# Mutations in a nanobody designed against a Pseudomonadota transcriptional regulator

Target transcriptional regulator: MTTQQEFLRDAATTLNLTQKELATRMCAPWETFRKWLMPSESGSYREMPEIAWQLVSEILAHEKLKIKNLKNG

Starting nanobody, numbered sequentially along the chain: QVQLQESGGGLVQAGGSLRLSCAASGRTSSLAVLGWFRKAPGKEREFVAAIISVLDKAYYADSVKGRFAFSRDNAKNTVYLQMNSLKPEDTAVYYCVASPIIRPGWRKREAFKYWGQGTQVTVSS

Co-folded model of the target and the binder:
Amino acid sequence: MTTQQEFLRDAATTLNLTQKELATRMCAPWETFRKWLMPSESGSYREMPEIAWQLVSEILAHEKLKIKNLKNG
Amino acid sequence: QVQLQESGGGLVQAGGSLRLSCAASGRTSSLAVLGWFRKAPGKEREFVAAIISVLDKAYYADSVKGRFAFSRDNAKNTVYLQMNSLKPEDTAVYYCVASPIIRPGWRKREAFKYWGQGTQVTVSS
């Protein structure tokens, strides 16, 4: 499993989203997102750009803050 | 802008355990990855373990899976590495590392901006 595939799968699980829902949350076309999940040996594999890594990180950080605020409120 | 300070290294017999600590200070709220590398004599620095902060999930090198456990105390800005079932091959200087962002190749040494001074772990047979 590539580190990219692992990161996206872990992010989807953490957010309680399907892969398609995560793609939608990222404003990424499914055909693009699907290629980010391919094994590195696949001819369909595409490297996720750095800005997409940061977007996923910010989505996760934002969701963490929402959960923290609900517990405190 | 971030300082990392390791502690807990030492000499231990094979099969033994040690717990490493790394205290982070400075702009620690911006850190995306915190972890550990090690450098054995005659070898390059290698990834040992790290946590991706926003996932609250630890990742391990294959050589240490099942033997080492990563944990974090958010209140103290401190991460820990519990090292069990130690082998002579684990002998190395262990470095606490951190990165402000996560990017492709985030497990490689080049991805980490912040490094501690290191703590020696020596495992005798």

Every structure and outcome described here is a computational prediction rather than a measurement.

## Round 1: L55→F + R103→N

Nanobody L55, in CDR2, rests against target F7, D10, A11, T14 and L60, while R103, in CDR3, forms a salt bridge with target E50. The double mutant scores far below the starting design and is discarded. No reliable binding pose emerges, so neither mutation can be singled out.

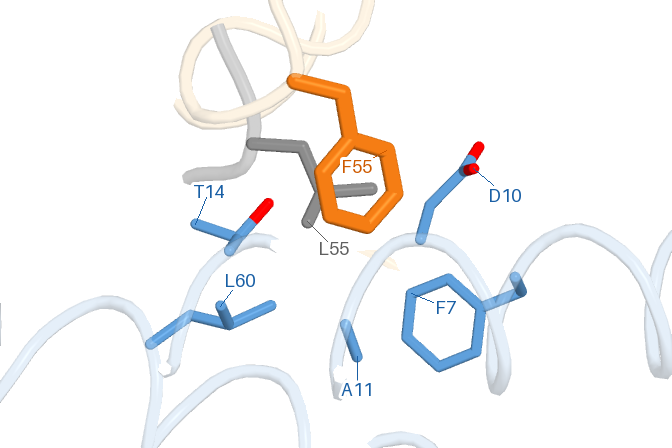
L55→F beside target F7, A11 and L60, with the old side chain gray, the new one orange and target residues blue. In every panel, a dashed line is a polar contact in that particular model; the text goes by what most predictions agree on, which may be fewer bonds.

## Round 2: P104→R + R107→D

In CDR3, P104 lies against target E50 and W53, and R107 touches target T3 and pairs with E6. The combination is predicted to be damaging, so the starting design stays. The modelled complex is too uncertain to show why.

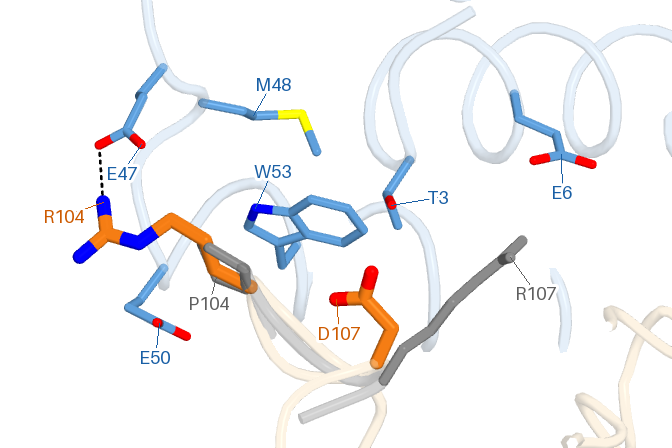
P104→R + R107→D near target T3, E6, E50 and W53.

## Round 3: L55→Q + P104→N

Polar amides replace the nanobody leucine beside target F7 and L60 and the proline beside target W53. This variant scores far below the start and is dropped. Its placement is unresolved, but glutamine plausibly suits the largely nonpolar patch poorly.

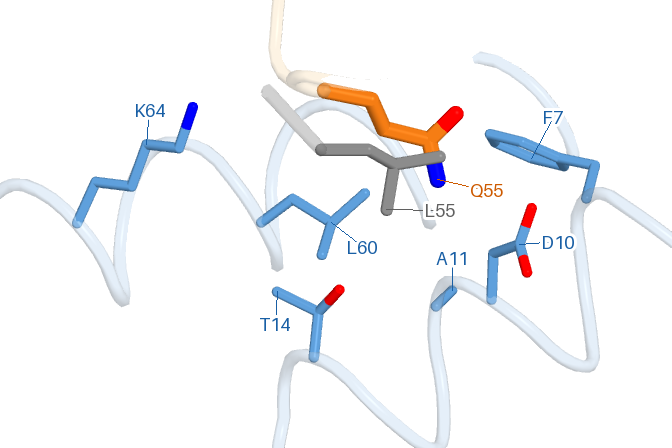
L55→Q among target F7, A11, T14 and L60.

## Round 4: L55→T + I101→M + I102→F + R107→K

Nanobody I101 touches target Q54, while I102 contacts target F7 and W53 and makes a backbone hydrogen bond to Q54. Changing both, along with L55 on the nonpolar patch and R107 opposite target E6, is predicted to be severely damaging, and the start is retained. Without a dependable pose, the four effects cannot be separated.

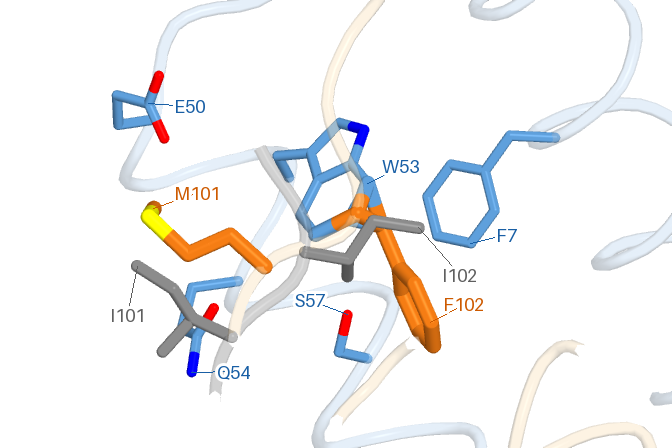
I101→M + I102→F near target F7, W53 and Q54.

## Round 5: Y59→R + I102→Y

Y59, in CDR2, leans on target E6 and hydrogen-bonds to D10; nanobody I102 meets target F7 and W53. The pair scores below the start and is not kept. R59 forms a salt bridge with D10, and Y102 keeps both aromatic neighbours. However, nanobody L55 loses target A11 and T14, and I101 loses target Q54, suggesting that the new side chains shift the loops.

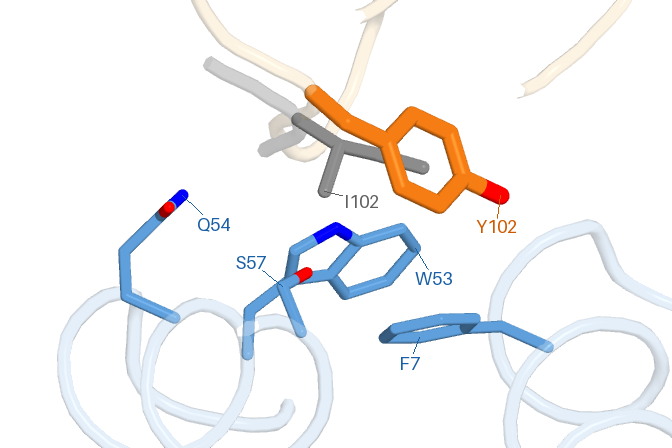
I102→Y beside target F7, W53, Q54 and S57.

## Round 6: I102→V + P104→R

Both CDR3 residues touch target W53, with I102 also reaching target F7 and P104 target E50. These mutations are predicted to be advantageous and give the best design so far.

V102 preserves the isoleucine's contacts, while R104 lies along W53 and forms salt bridges with target E47 and E50. Nanobody I52 gains contact with F7, and R103 eases away from E50. Charge complementarity at position 104 is a likely contributor, although the same arginine accompanies a loss in round 2, so its partner mutation matters.

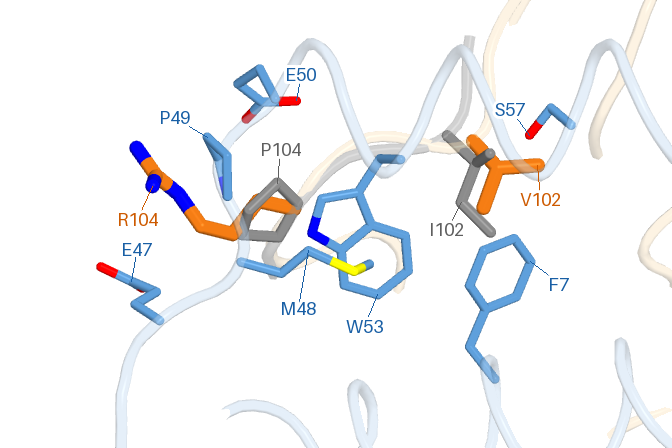
I102→V + P104→R with target F7, E47, E50 and W53.

## Round 7: S53→D + L55→F + R103→N + R107→D

In CDR2, S53 makes a backbone hydrogen bond to target K64, and L55 covers target F7, D10, T14 and L60. In CDR3, R103 now only grazes the target, while R107 still pairs with target E6. The variant scores above the round 6 design, and all four mutations carry forward.

D53 forms a salt bridge with K64, F55 additionally reaches target A11, and N103 remains marginal. D107 gives up E6 but hydrogen-bonds to target T3. Nanobody W106 settles against T3 and E6, and the V102 backbone bond moves from target Q54 to S57. The new charge pair and fuller packing may explain the gain. Three of these mutations appear in the losses of rounds 1 and 2, so their value seems to depend on context.

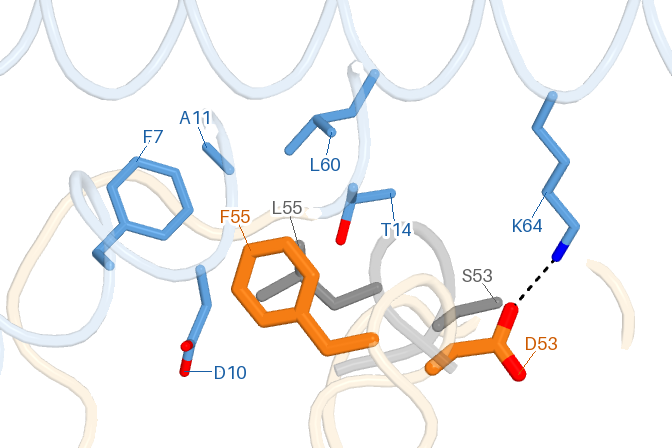
S53→D + L55→F with target F7, A11, L60 and K64.

## Round 8: D53→Y + F55→R

Nanobody D53 pairs with target K64, and F55 covers the patch around target A11. Replacing both is predicted to be highly damaging, and neither change survives. No trustworthy pose results; removing an acid near lysine and placing a charge on a nonpolar surface could both contribute.

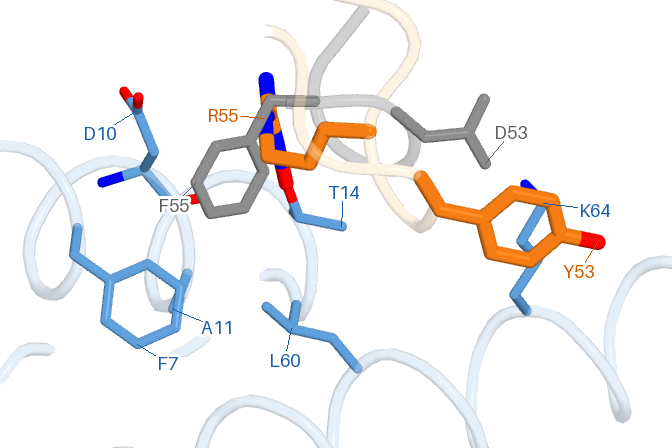
D53→Y + F55→R near target F7, A11, L60 and K64.

## Round 9: A32→E + S99→T

Neither A32 in CDR1 nor S99 in CDR3 touches the target consistently. Scoring above the round 7 design, this variant becomes the best design so far. E32 joins D53 in pairing with target K64, and nanobody I101 gains contact with target S57. The added salt bridge is the likelier cause, since T99 makes no lasting contact, though an effect on loop shape remains possible.

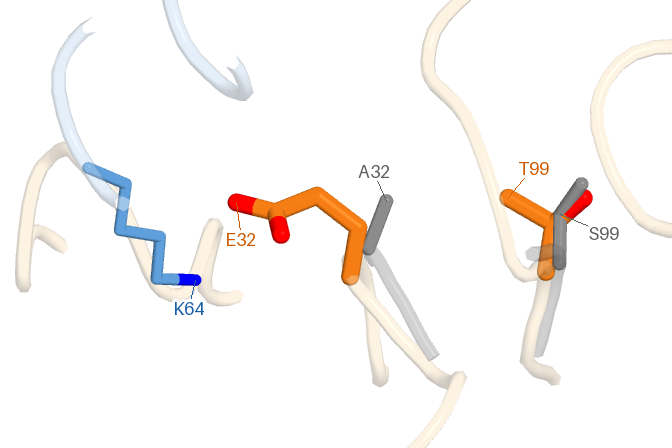
A32→E + S99→T with target K64.

## Round 10: I101→V + G105→I

In CDR3, I101 rests on target Q54 and S57, and G105 only brushes target T3 and W53. The result scores far below the best design so far and is set aside. I105 gains packing against T3 and W53, but V101 scarcely reaches S57, and nanobody N103 loses the hydrogen bond it now makes to target E50. A branched residue in place of flexible glycine may distort the loop.

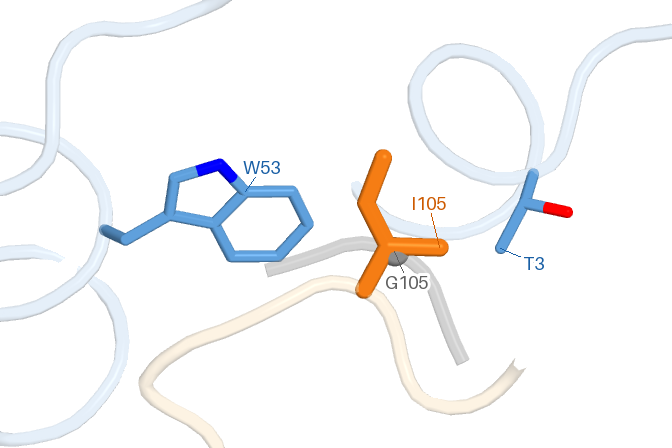
G105→I beside target T3 and W53.

## Round 11: L34→M + F112→Y

L34 in CDR1 and F112 in CDR3 have no persistent target contacts. The pair is predicted to be tolerated, without gain, and is not adopted. Both replacements stay off the interface, which probably explains the small effect, although nanobody K57 loses its packing against target D10.

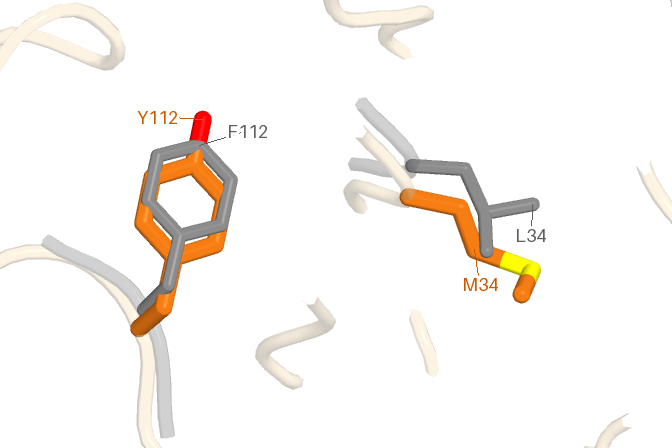
L34→M + F112→Y, with no target residue near enough to draw.

## Round 12: I101→T + R109→P

Nanobody I101 contacts target Q54 and S57, whereas R109, further along CDR3, has no regular target partner. The variant scores about level with the round 9 design, which stays. T101 makes only glancing contact and P109 nothing steady, suggesting that close packing at position 101 is dispensable.

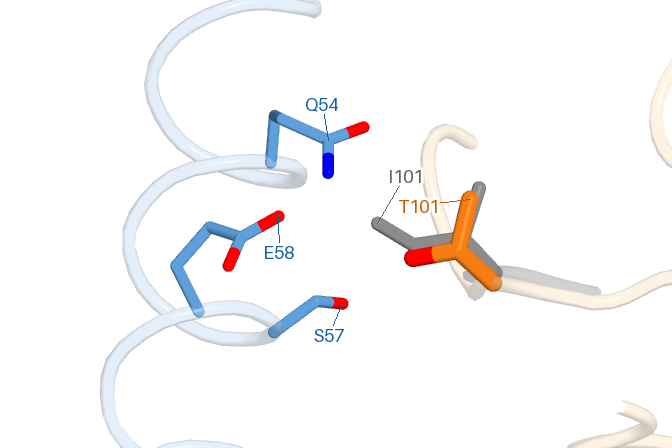
I101→T near target Q54, S57 and E58.

## Round 13: A111→G + F112→Y

Neither of these CDR3 residues engages the target. Mutating them is predicted to be neutral, leaving the best design so far unchanged. The new residues also lack stable contacts, and lost packing by nanobody K57 and N103 appears to cost little.

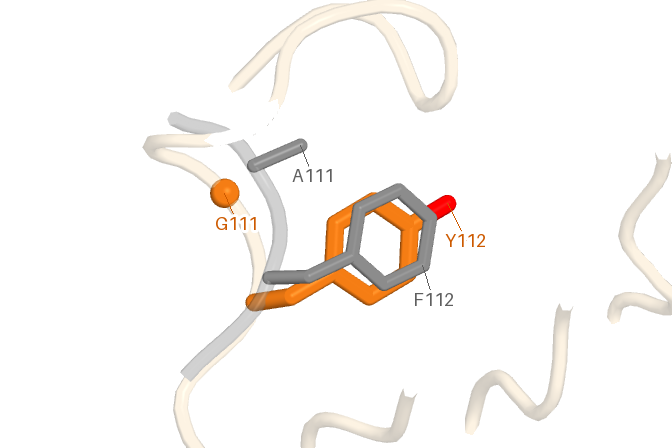
A111→G + F112→Y, with no target residue within drawing range.

## Round 14: D53→N + Y59→S

Nanobody D53 pairs with target K64, and Y59 spans target E6 and D10. This combination scores far below the best design so far and is rejected. N53 disengages, S59 hydrogen-bonds to E6 without reaching D10, and CDR3 contacts loosen. Asparagine resembles aspartate in size, which points to charge at position 53, but losing the tyrosine ring may matter as much.

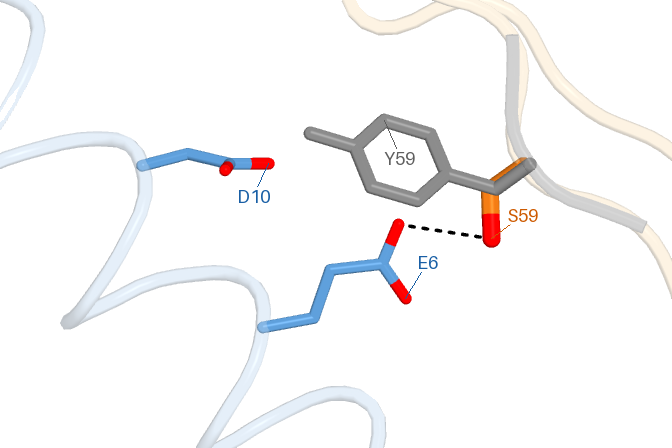
Y59→S beside target E6 and D10.

## Round 15: F55→G + D107→M

Nanobody F55 fills the patch between target F7 and L60, and D107 hydrogen-bonds to target T3. The mutations are predicted to be strongly damaging and are dropped. The pose is undetermined, though glycine would presumably leave the patch uncovered.

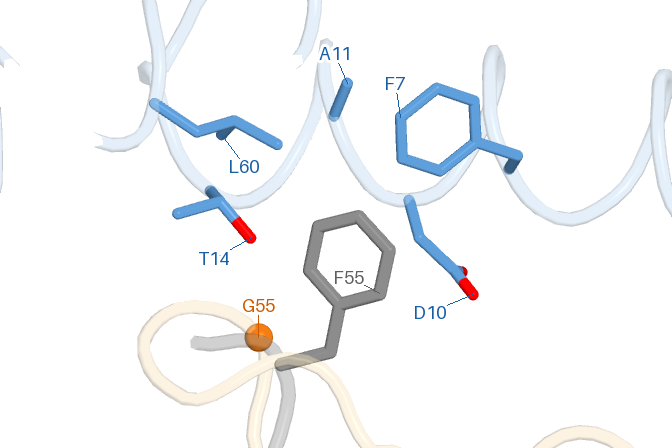
F55→G among target F7, D10, A11, T14 and L60.

## Round 16: D53→Q + D107→V

The nanobody aspartates engage target K64 and T3, respectively. Their replacement scores far below the round 9 design, which is retained. Q53 makes no sustained contact, V107 touches T3 without a hydrogen bond, and nanobody N103 leaves target E50. The lost polar interactions are a likely cause.

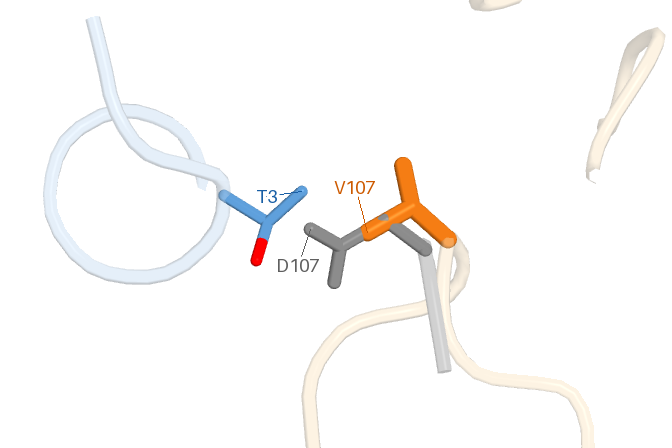
D107→V beside target T3.

## Round 17: E32→D + V54→I + Y59→A + G105→D

On the nanobody, E32 pairs with target K64, V54 touches target L60, Y59 meets target E6 and D10, and G105 skims target T3 and W53. Together the mutations are predicted to be very damaging, and none is kept. No credible pose is available to explain this, although positions 59 and 105 also change in earlier losses.

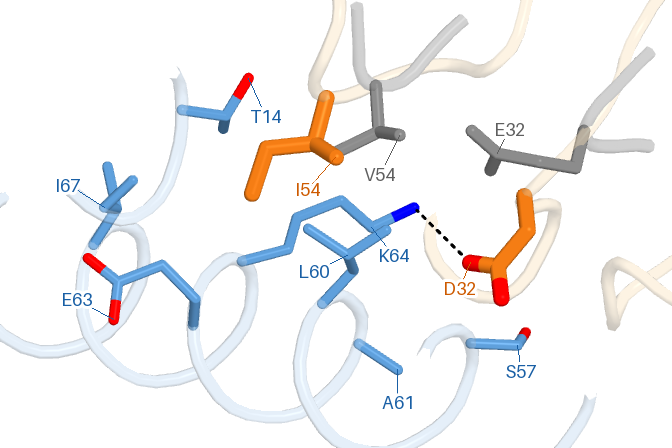
E32→D + V54→I near target L60, A61 and K64.

## Round 18: Y59→R + I101→R

Arginines replace nanobody Y59, beside target E6 and D10, and I101, beside target Q54 and S57. The variant scores far below the best design so far and is discarded. R59 forms salt bridges with E6 and D10, and R101 with target E58, yet nanobody N103 loses target E50 and K57 no longer lies against D10. The long side chains may disturb the fit more than their charge pairs repay.

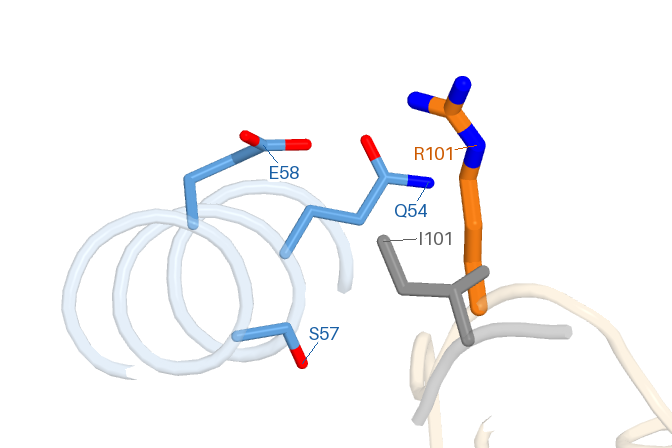
I101→R near target Q54, S57 and E58.

## The final design

The overall best is the round 9 design, which scores far above the start and carries A32→E + S53→D + L55→F + S99→T + I102→V + R103→N + P104→R + R107→D.

Final sequence: QVQLQESGGGLVQAGGSLRLSCAASGRTSSLEVLGWFRKAPGKEREFVAAIIDVFDKAYYADSVKGRFAFSRDNAKNTVYLQMNSLKPEDTAVYYCVATPIVNRGWDKREAFKYWGQGTQVTVSS

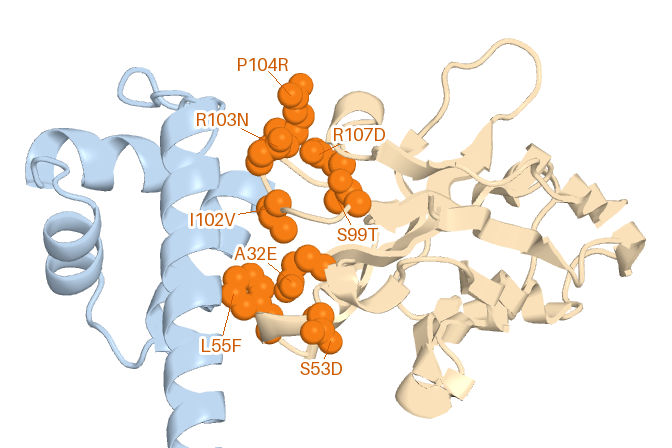
The final complex, with the target pale blue, the nanobody pale orange and side chains differing from the start as orange spheres.

## What the target wants from a binder

The predictions favor a hydrophobic centre flanked by matched charges. At the centre, they favor phenylalanine or leucine at nanobody position 55, against target F7, A11 and L60, and a compact aliphatic residue at 102, against target F7 and W53. On the flanks, they favor acids at 32 and 53 for target K64, and arginine at 104, alongside N103, for target E50. Nanobody K57 and Y59 hold target D10, while W106 and D107 cover target T3.

The predictions disfavor polar, charged or tiny residues at 55, removal of the acid at 53, and replacement of Y59 or G105. These preferences are inferred from combined mutations. Added salt bridges or packing are best avoided when they come at the expense of the surrounding loop contacts.